Student: One arginine on a target helix has much of the nanobody's CDR3 gathered around it. The target is a DUF6455 domain-containing protein from Salibaculum, possibly just one domain of it.

Target sequence: MTKLGDTREHYWLMLGMARARGVDLGQAMKDGRLSAPDYAEMVTACRSCTQPGACRKLLDSHASLATGPGYCVNQDKLSALAE

Starting nanobody: QVQLVESGGGLVQAGGSLRLSCVVSGSISSGDPMGWYRQAPGKQRELVAAILEFGVTEYVDSVKGRFTISKDNAKKTVYLQMNSLKPEDTADYFCNLMTDPRYEPDVWGQGTQVTVSS

Here is the predicted structure of the unmutated complex.
Amino acid sequence: MTKLGDTREHYWLMLGMARARGVDLGQAMKDGRLSAPDYAEMVTACRSCTQPGACRKLLDSHASLATGPGYCVNQDKLSALAE
Amino acid sequence: QVQLVESGGGLVQAGGSLRLSCVVSGSISSGDPMGWYRQAPGKQRELVAAILEFGVTEYVDSVKGRFTISKDNAKKTVYLQMNSLKPEDTADYFCNLMTDPRYEPDVWGQGTQVTVSS
């Protein structure tokens, strides 16, 4: 399966997950911890996720998450950026 | 309320270039993503290019290296520079403001037709 999920939906899910994990993607880019290609790759990776509904429900019910859900394809990247 | 108006479409020979413009009227956040979609007859609308927060861009594989999305915040305009056009690029092209779906429906323009002749 090579079809990716909707960019609008997944962009906002990815941004929401970063915020819940306490990661400021804009600051990470300014600090050189995240490149523009890496940012684009995170969006594309999120679009490969098959669980956008579960992600949205989790984000709607939690303002903050100490760890991301196991299904999140950006889990390791967000954990590295949160350090 | 926000309105999007596309322009710049037309008929062009394969290998040619066109520049699409999308003028935004109304109040927008500079961080809200915007994009260009296209729809050929009998096909579903597909994303062509998106310009995201911090100027990050994404493209469908078939247009990488040929199309460039950009925006001018002062003119409230999003552009799609289309080079090395192919007949397969023939479609209606639509500008989209990718609002947060939790709170708002997205906004679409009326479209501009691009026809690439062989």
């Amino acid at each position: 399966m090579t079809k990716l999920g909707d960019t609008r939906e997944h962009y906002w899910l990815m941004l929401g997950m970063a915020r819940a994990r306490g990661v400021d993607l804009g600051q990470a880019m300014k600090d050189g911890r995240l490149s523009a290609p890496d940012y684009a790759e995170m969006v594309t990776a999120c679009r490969s996720c098959t669980q956008p509904g579960a992600c949205r429900k989790l984000l709607d019910s939690h303002a903050s998450l100490a760890t991301g859900p196991g299904y999140c394809v950006n889990q390791d990247k967000l954990s590295a950026l949160a350090e | 309320q926000v309105q999007l108006v596309e322009s710049g479409g037309g008929l062009v020979q394969a290998g040619g270039s066109l520049r699409l413009s999308c003028v935004v009227s109304g109040s927008i956040s500079s961080g809200d993503p915007m994009g260009w979609y296209r729809q050929a007859p009998g096909k579903q609308r597909e994303l062509v290019a998106a310009i995201l927060e911090f100027g990050v861009t994404e493209y469908v594989d078939s247009v990488k290296g040929r199309f460039t999305i950009s925006k001018d915040n002062a003119k409230k305009t999003v552009y799609l520079q289309m080079n090395s056009l192919k007949p397969e690029d023939t479609a209606d092209y639509f500008c989209n403001l990718m609002t947060d779906p939790r709170y708002e429906p997205d906004v679409w323009g009326q479209g501009t037709q691009v026809t690439v002749s062989s």

What surrounds that arginine?

Tutor: It is the target's Arg8, near Tyr11 and Trp12, while the nanobody's CDR2 reaches the helix running from target Ala36 to Arg47. Numbering is sequential along each chain, not by an antibody scheme. All structures and binding outcomes here are model predictions, with no assay behind them.

Student: What does p.Glu58Tyr do? The nanobody's Glu58, in CDR2, touches target Val43, hydrogen-bonds to Thr44 and forms a salt bridge with Arg47.

Tutor: This mutant is expected to be a much stronger binder and becomes the template, the design that further changes build on. Tyr58 hydrogen-bonds to target Thr44 and Arg47 and packs against Thr7, Ala40, Val43 and Thr44. A broad ring with a polar tip apparently outweighs the salt bridge.

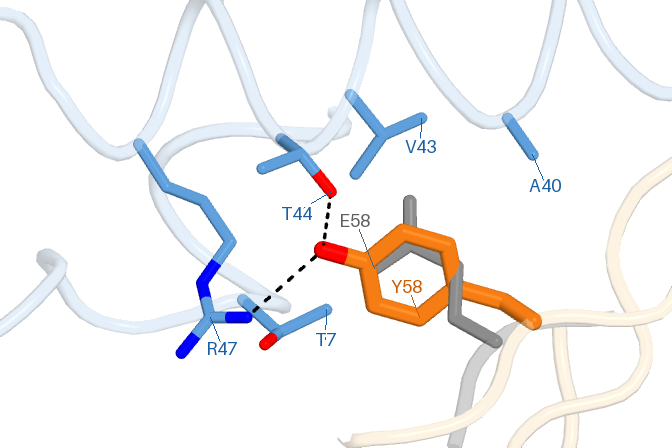
The change p.Glu58Tyr, old side chain gray and new one orange, with target Thr7, Ala40, Val43, Thr44 and Arg47 in blue. Throughout, dashed lines are the polar contacts of just the one model drawn; some don't hold up in repeat predictions, and the text doesn't count them.

Student: And p.Val56Ser? That CDR2 valine rests on target Met29, Ala36 and Tyr39.

Tutor: The calculation strongly disfavors it. Ser56 keeps only Tyr39, probably because a small polar side chain cannot cover this hydrophobic patch.

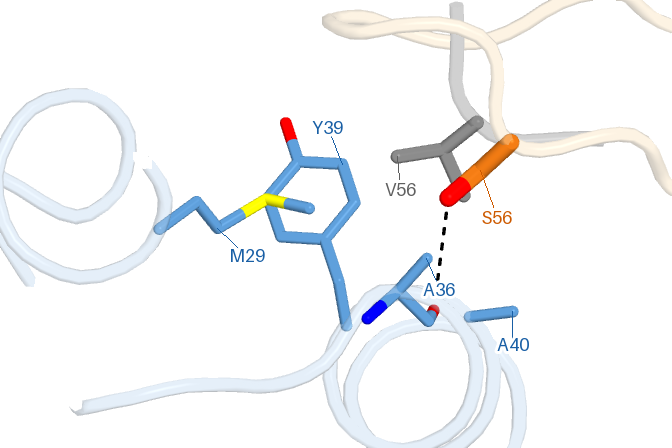
The change p.Val56Ser beside target Met29, Ala36, Tyr39 and Ala40.

Student: What about p.Met98Phe with p.Tyr103His, both in CDR3? Met98 touches target Thr7 and Arg8 and has a backbone hydrogen bond with Trp12. Tyr103 has no lasting contact.

Tutor: The pair comes out behind in the prediction. Phe98 adds target Tyr11, and His103 stays unengaged. However, the nanobody's Pro33 and Pro101 leave target Trp12, and its Thr99 loses a hydrogen bond to Arg8. The ring may displace its neighbors, though the two changes cannot be separated here.

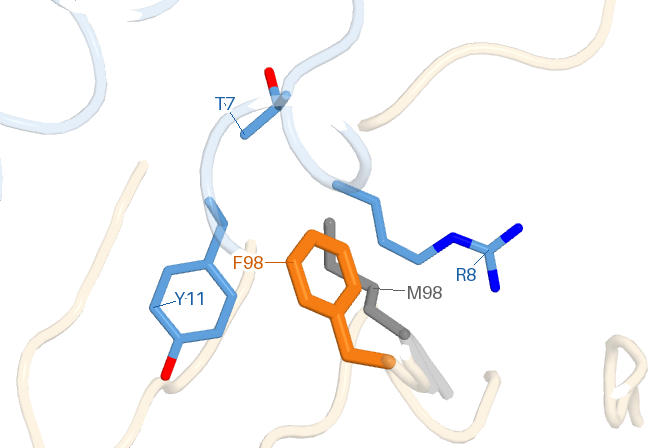
The change p.Met98Phe beside target Thr7, Arg8 and Tyr11.

Student: How does p.Met98Tyr fare alone, replacing that same methionine against target Thr7, Arg8 and Trp12?

Tutor: It is predicted to destabilize the complex. Tyr98 keeps those contacts and the nanobody's Glu53 gains a hydrogen bond to target Tyr11, but Pro33 in CDR1 again leaves Trp12. A rigid ring may fit less easily than flexible methionine.

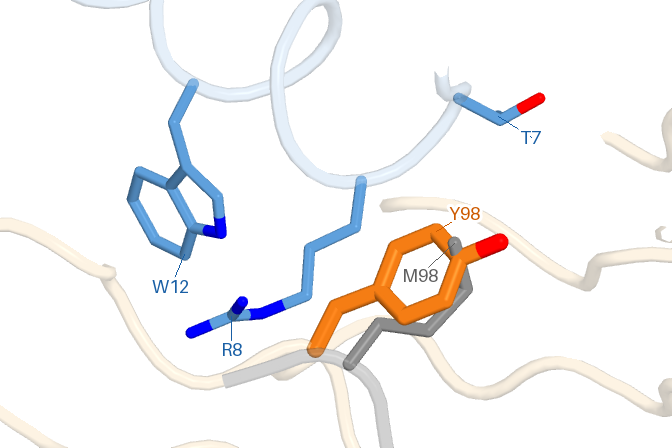
The change p.Met98Tyr beside target Thr7, Arg8 and Trp12.

Student: Take p.Phe54Met with p.Tyr58Arg. In CDR2, Phe54 lies on target Gly26, Met29 and Tyr39, while Tyr58 spans Thr7 and the stretch from Ala40 to Arg47.

Tutor: This mutant is expected to be a far weaker binder. The model cannot place it reliably, so there are no new contacts to read. Repulsion between the new arginine and target Arg47 is plausible, but only a guess.

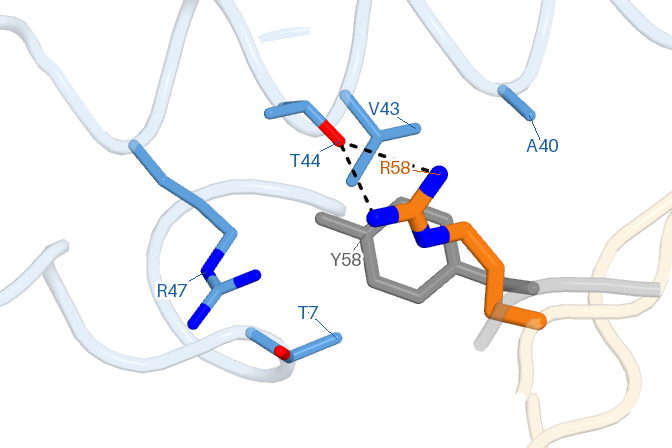
The change p.Tyr58Arg with target Thr7, Ala40, Val43, Thr44 and Arg47.

Student: What of p.Asp32Ser with p.Leu52Asp? Asp32 in CDR1 only grazes target Trp12, and Leu52 in CDR2 sits against Tyr11 and Tyr39.

Tutor: They are disfavored by the calculation. Ser32 remains marginal, while Asp52 keeps both tyrosines and hydrogen-bonds to Tyr39. The nanobody's Val56 trades target Met29 and Ala36 for Ala40, and its Tyr58 loses the hydrogen bond to Thr44. Burying a charge between rings may be costly, although neither change is isolated.

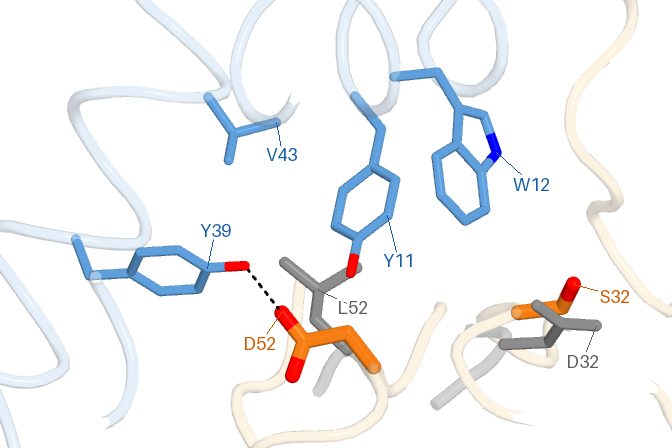
The changes p.Leu52Asp and p.Asp32Ser near target Tyr11, Trp12, Tyr39 and Val43.

Student: Suppose p.Pro33Ala accompanies p.Tyr103His. Pro33 touches target Tyr11 and Trp12, and Tyr103 has no steady partner.

Tutor: Together they are predicted to stabilize the complex, and both enter the template. Ala33 keeps only Tyr11, and His103 still makes no lasting contact. The nanobody's Gly31 gains a backbone hydrogen bond to target Tyr11, and its Val56 reaches Ala40. Removing proline may let CDR1 settle closer, but the credit belongs to the pair.

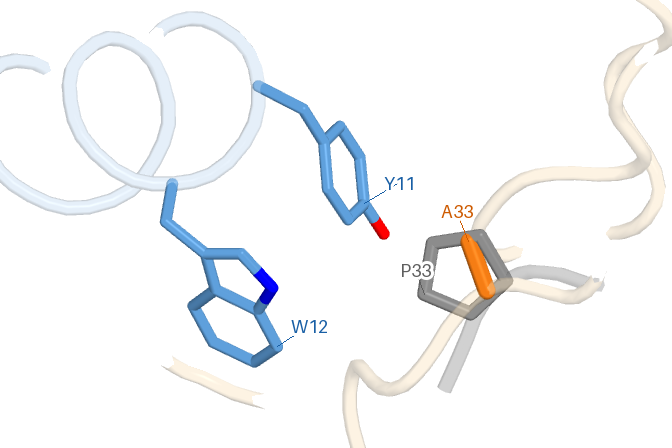
The change p.Pro33Ala beside target Tyr11 and Trp12.

Student: Is p.Thr99Gly an improvement? That CDR3 threonine has backbone hydrogen bonds with target Arg8 and Trp12, plus a side-chain one to Arg8.

Tutor: It is expected to be a weaker binder. Gly99 preserves the backbone bonds but has no hydroxyl to offer Arg8, and it may also loosen the loop.

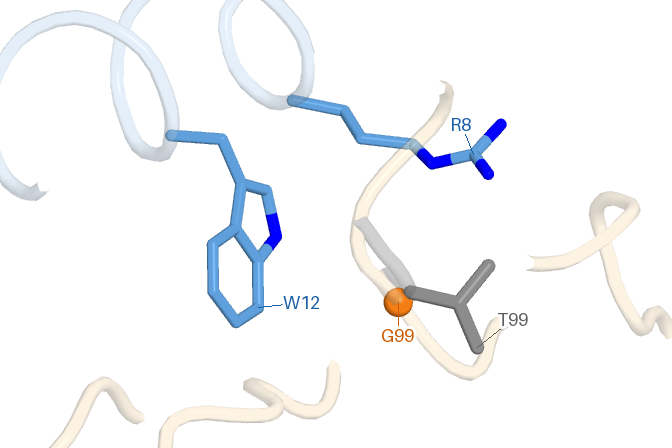
The change p.Thr99Gly beside target Arg8 and Trp12.

Student: Where does p.Ala33Ile land? The template's alanine touches only target Tyr11.

Tutor: Far behind in the prediction. Ile33 still touches Tyr11, but the nanobody's Gly31 loses its backbone bond there, and its Val56 leaves target Ala40. The extra bulk seems to hold CDR1 away.

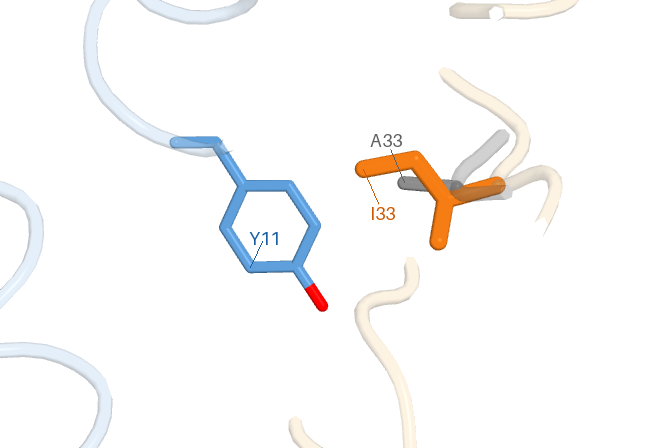
The change p.Ala33Ile beside target Tyr11.

Student: Consider p.Tyr58Arg with p.Asp106Glu. Tyr58 hydrogen-bonds to target Thr44 and Arg47 and covers their neighbors, while Asp106 in CDR3 forms a salt bridge with Arg8.

Tutor: This mutant is predicted to destabilize the complex greatly. Arg58 retains target Ala40 and the Thr44 bond, but loses Thr7 and Val43 and brings positive charge near Arg47. Glu106 touches Arg8 without the salt bridge, so length may matter as well as charge. Either change could be responsible.

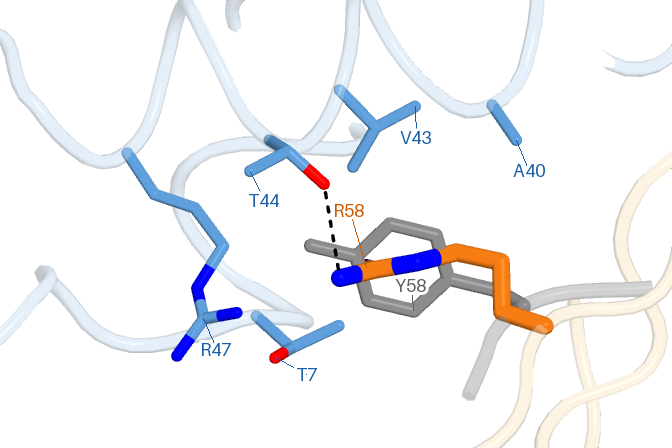
The change p.Tyr58Arg among target Thr7, Ala40, Val43, Thr44 and Arg47.

Student: And p.Tyr58Leu with p.Thr99Trp? The old tyrosine bonds to target Thr44 and Arg47, the old threonine to Arg8 and Trp12.

Tutor: The calculation disfavors them heavily. Leu58 packs only against target Ala40 and Val43, and Trp99 keeps just the backbone bond to Arg8. The nanobody's Gly31 and Glu53 also lose backbone bonds to target Tyr11. Both changes remove a bonding hydroxyl, so both may contribute.

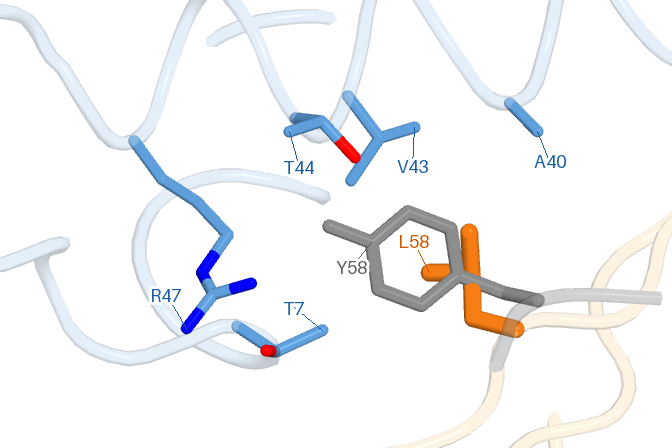
The change p.Tyr58Leu near target Thr7, Ala40, Val43, Thr44 and Arg47.

Student: How about p.Thr57Ser with p.Tyr58Asp? In CDR2, Thr57 hardly reaches target Ala40, whereas Tyr58 covers Thr7, Ala40, Val43 and Thr44 and bonds to Arg47.

Tutor: A weaker binder is expected. Ser57 stays peripheral. Asp58 keeps Ala40 and the Thr44 hydrogen bond, but forms no salt bridge with Arg47. It is probably too short to replace the ring, though the serine's share is unknown.

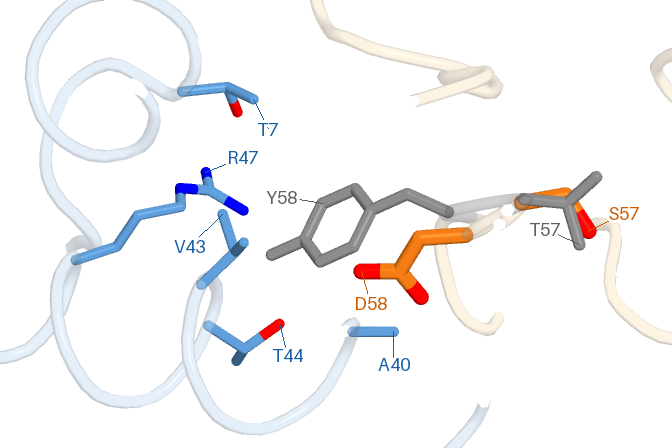
The changes p.Tyr58Asp and p.Thr57Ser near target Thr7, Ala40, Val43, Thr44 and Arg47.

Student: What happens with p.Gly31Thr and p.Phe54Met? Gly31 offers only its backbone bond to target Tyr11, and Phe54 now contacts Leu25, Gly26, Met29 and Tyr39.

Tutor: The mutant comes out ahead in the prediction and becomes the template. Thr31 keeps the backbone bond and adds packing against target Trp12. Met54 lies along target Gly26, Met29 and Lys30, while the nanobody's Glu53 reaches Tyr39 and hydrogen-bonds to the Gly26 backbone. Either change may supply the gain. Methionine's acceptance here does cast more suspicion on Arg58, its earlier partner.

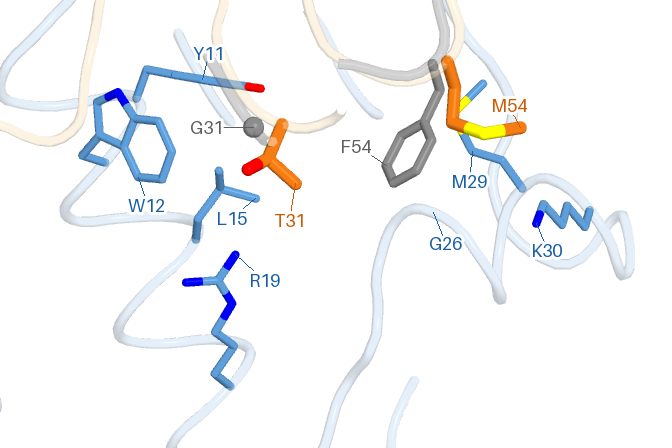
The changes p.Phe54Met and p.Gly31Thr with target Tyr11, Trp12, Gly26, Met29 and Lys30.

Student: What does p.Met98Phe do alone on this template, where Met98 touches target Arg8 and has its backbone bond with Trp12?

Tutor: It is disfavored by the calculation. Phe98 adds target Tyr11, and the nanobody's framework Tyr37 gains hydrogen bonds to target Asp6 and the Arg8 backbone. Yet the nanobody's Thr31 leaves Trp12, Pro101 leaves Arg8, and Glu53 loses its Gly26 bond. Again, a ring here seems to unsettle the surrounding loops.

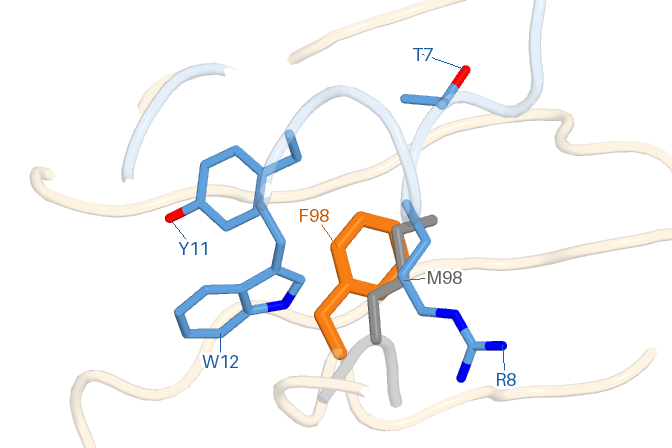
The change p.Met98Phe beside target Thr7, Arg8, Tyr11 and Trp12.

Student: And p.Pro101Gly, where the CDR3 proline nestles against target Arg8 and Trp12?

Tutor: A much weaker binder is expected. Gly101 only brushes Arg8. The nanobody's Thr99 and Glu104 each lose a hydrogen bond to that arginine, and its Thr31 leaves Trp12. Proline probably provides both packing surface and the stiffness that aligns its neighbors.

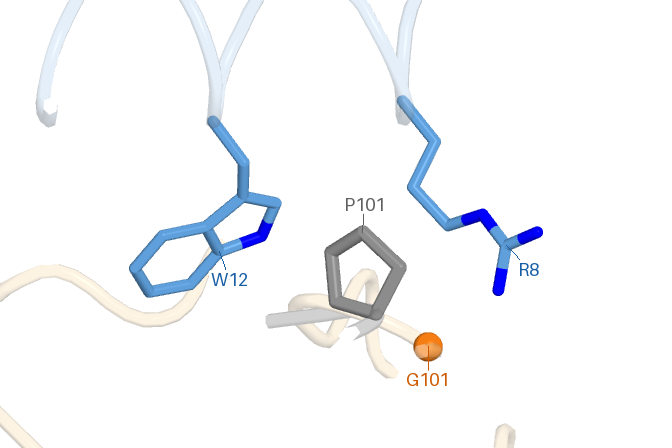
The change p.Pro101Gly beside target Arg8 and Trp12.

Student: What about p.Thr57Met, at the threonine that just skims target Ala40?

Tutor: It comes out behind in the prediction. Met57 engages no better. Elsewhere, the nanobody's Tyr37 gains a hydrogen bond to target Asp6 and its Thr31 leaves Trp12, but the contacts offer no clear explanation.

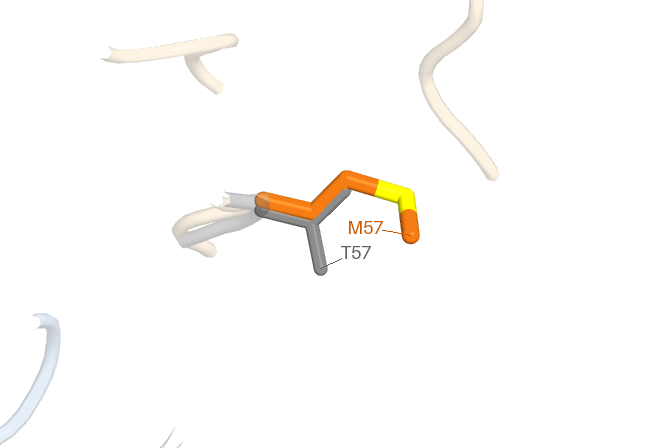
The change p.Thr57Met, with no target residue near enough to draw.

Student: How does p.Ala33Met compare with the alanine against target Tyr11?

Tutor: It is predicted to destabilize the complex severely. Met33 adds target Thr7, but the nanobody's Thr31 leaves Trp12, and its Thr99 and Glu104 each lose a hydrogen bond to Arg8. As with isoleucine, there seems to be too little room.

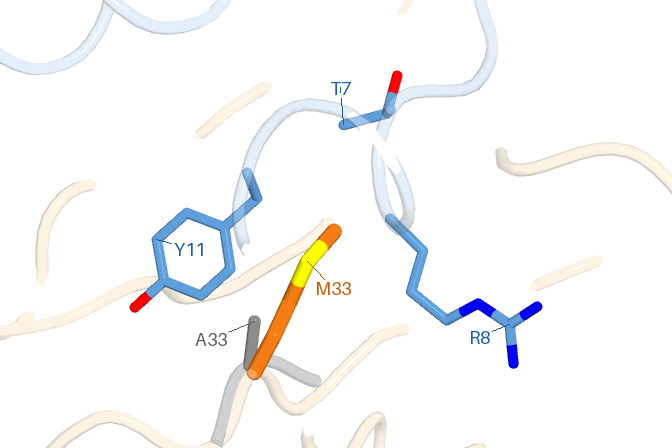
The change p.Ala33Met beside target Thr7, Arg8 and Tyr11.

Student: Take p.Tyr58Met with p.Met98Asp. Tyr58 engages target Ala40, Val43, Thr44 and Arg47, and Met98 engages Arg8 and Trp12.

Tutor: This pair falls far behind in the prediction. Met58 keeps only Val43. Asp98 forms a salt bridge with target Arg8 and hydrogen-bonds to Trp12, and the nanobody's Asp100 pairs with target Arg19, but its Thr99 loses its bonds to Arg8. The new charge pairs apparently cannot repay the losses, though neither change is isolated.

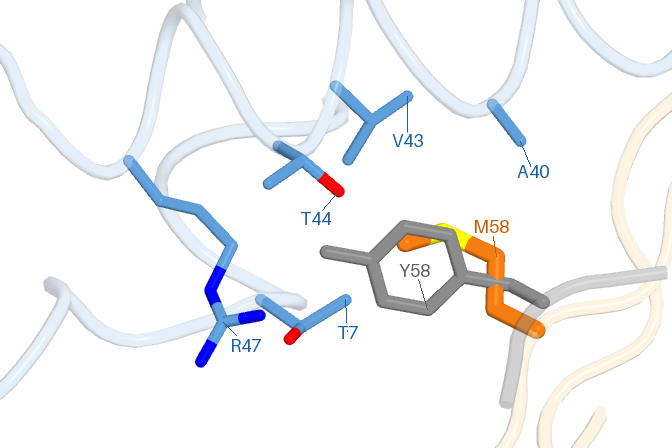
The change p.Tyr58Met near target Thr7, Ala40, Val43, Thr44 and Arg47.

Student: What does p.Thr31Lys do? That CDR1 threonine has the backbone bond to target Tyr11 and leans on Trp12.

Tutor: It is expected to be a stronger binder and becomes the template. Lys31 keeps both contacts, packs against target Leu15 and forms a salt bridge with Asp24. The nanobody's Glu53 loses its bond to target Gly26 and sits near Asp24, a like charge. Lysine probably works because its carbon chain covers hydrophobic surface while its tip reaches the acid.

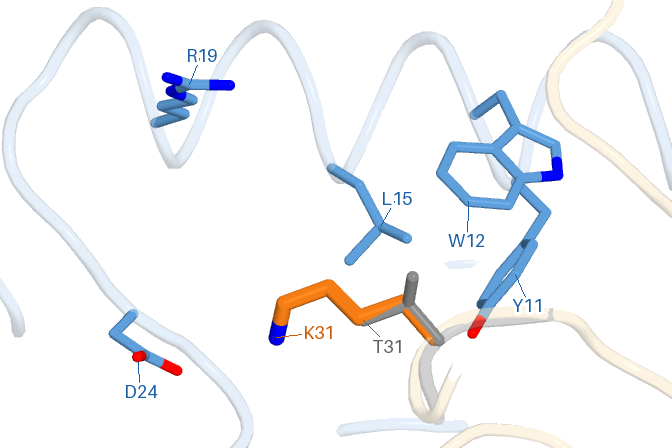
The change p.Thr31Lys with target Tyr11, Trp12, Leu15, Arg19 and Asp24.

Student: Which design is best overall?

Tutor: That last template, carrying p.Thr31Lys in place of the original glycine, along with p.Pro33Ala, p.Phe54Met, p.Glu58Tyr and p.Tyr103His. It is expected to be a far stronger binder than the start, and its modelled interface is confident.

Final nanobody: QVQLVESGGGLVQAGGSLRLSCVVSGSISSKDAMGWYRQAPGKQRELVAAILEMGVTYYVDSVKGRFTISKDNAKKTVYLQMNSLKPEDTADYFCNLMTDPRHEPDVWGQGTQVTVSS

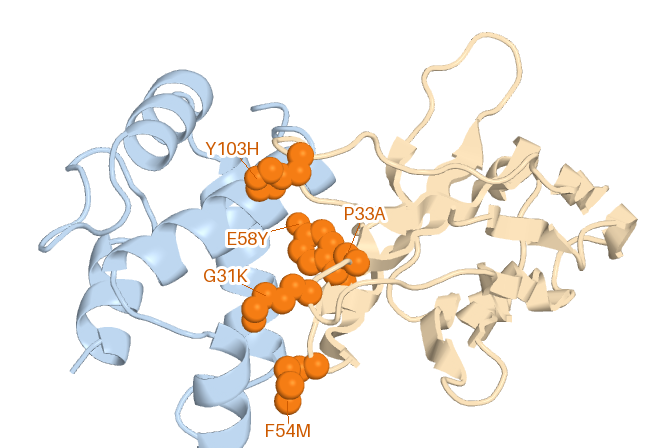
The final complex, target pale blue and nanobody pale orange, with side chains that differ from the start as orange spheres.

Student: So what does this target want from a binder?

Tutor: Around target Arg8 and Trp12, the predictions favor a CDR3 with flexible Met98, the hydroxyl of Thr99 and rigid Pro101, with Asp106 supplying a salt bridge. In CDR1 they favor a small residue at 33 against target Tyr11, and a long, positive one at 31 reaching Leu15 and Asp24. In CDR2 they favor tyrosine at 58, combining packing with hydrogen bonds to target Thr44 and Arg47, and hydrophobic residues at 52, 54 and 56 over the surface from Tyr11 to Met29 and Tyr39.

They disfavor bulk at nanobody position 33, aromatic rings at 98, glycine at 99 or 101, serine at 56 and methionine at 57. Aspartate at 52, glutamate at 106 and every replacement for Tyr58 also fall behind, though only as parts of paired changes. Throughout, the predictions favor new contacts that leave the neighboring loops seated on the target.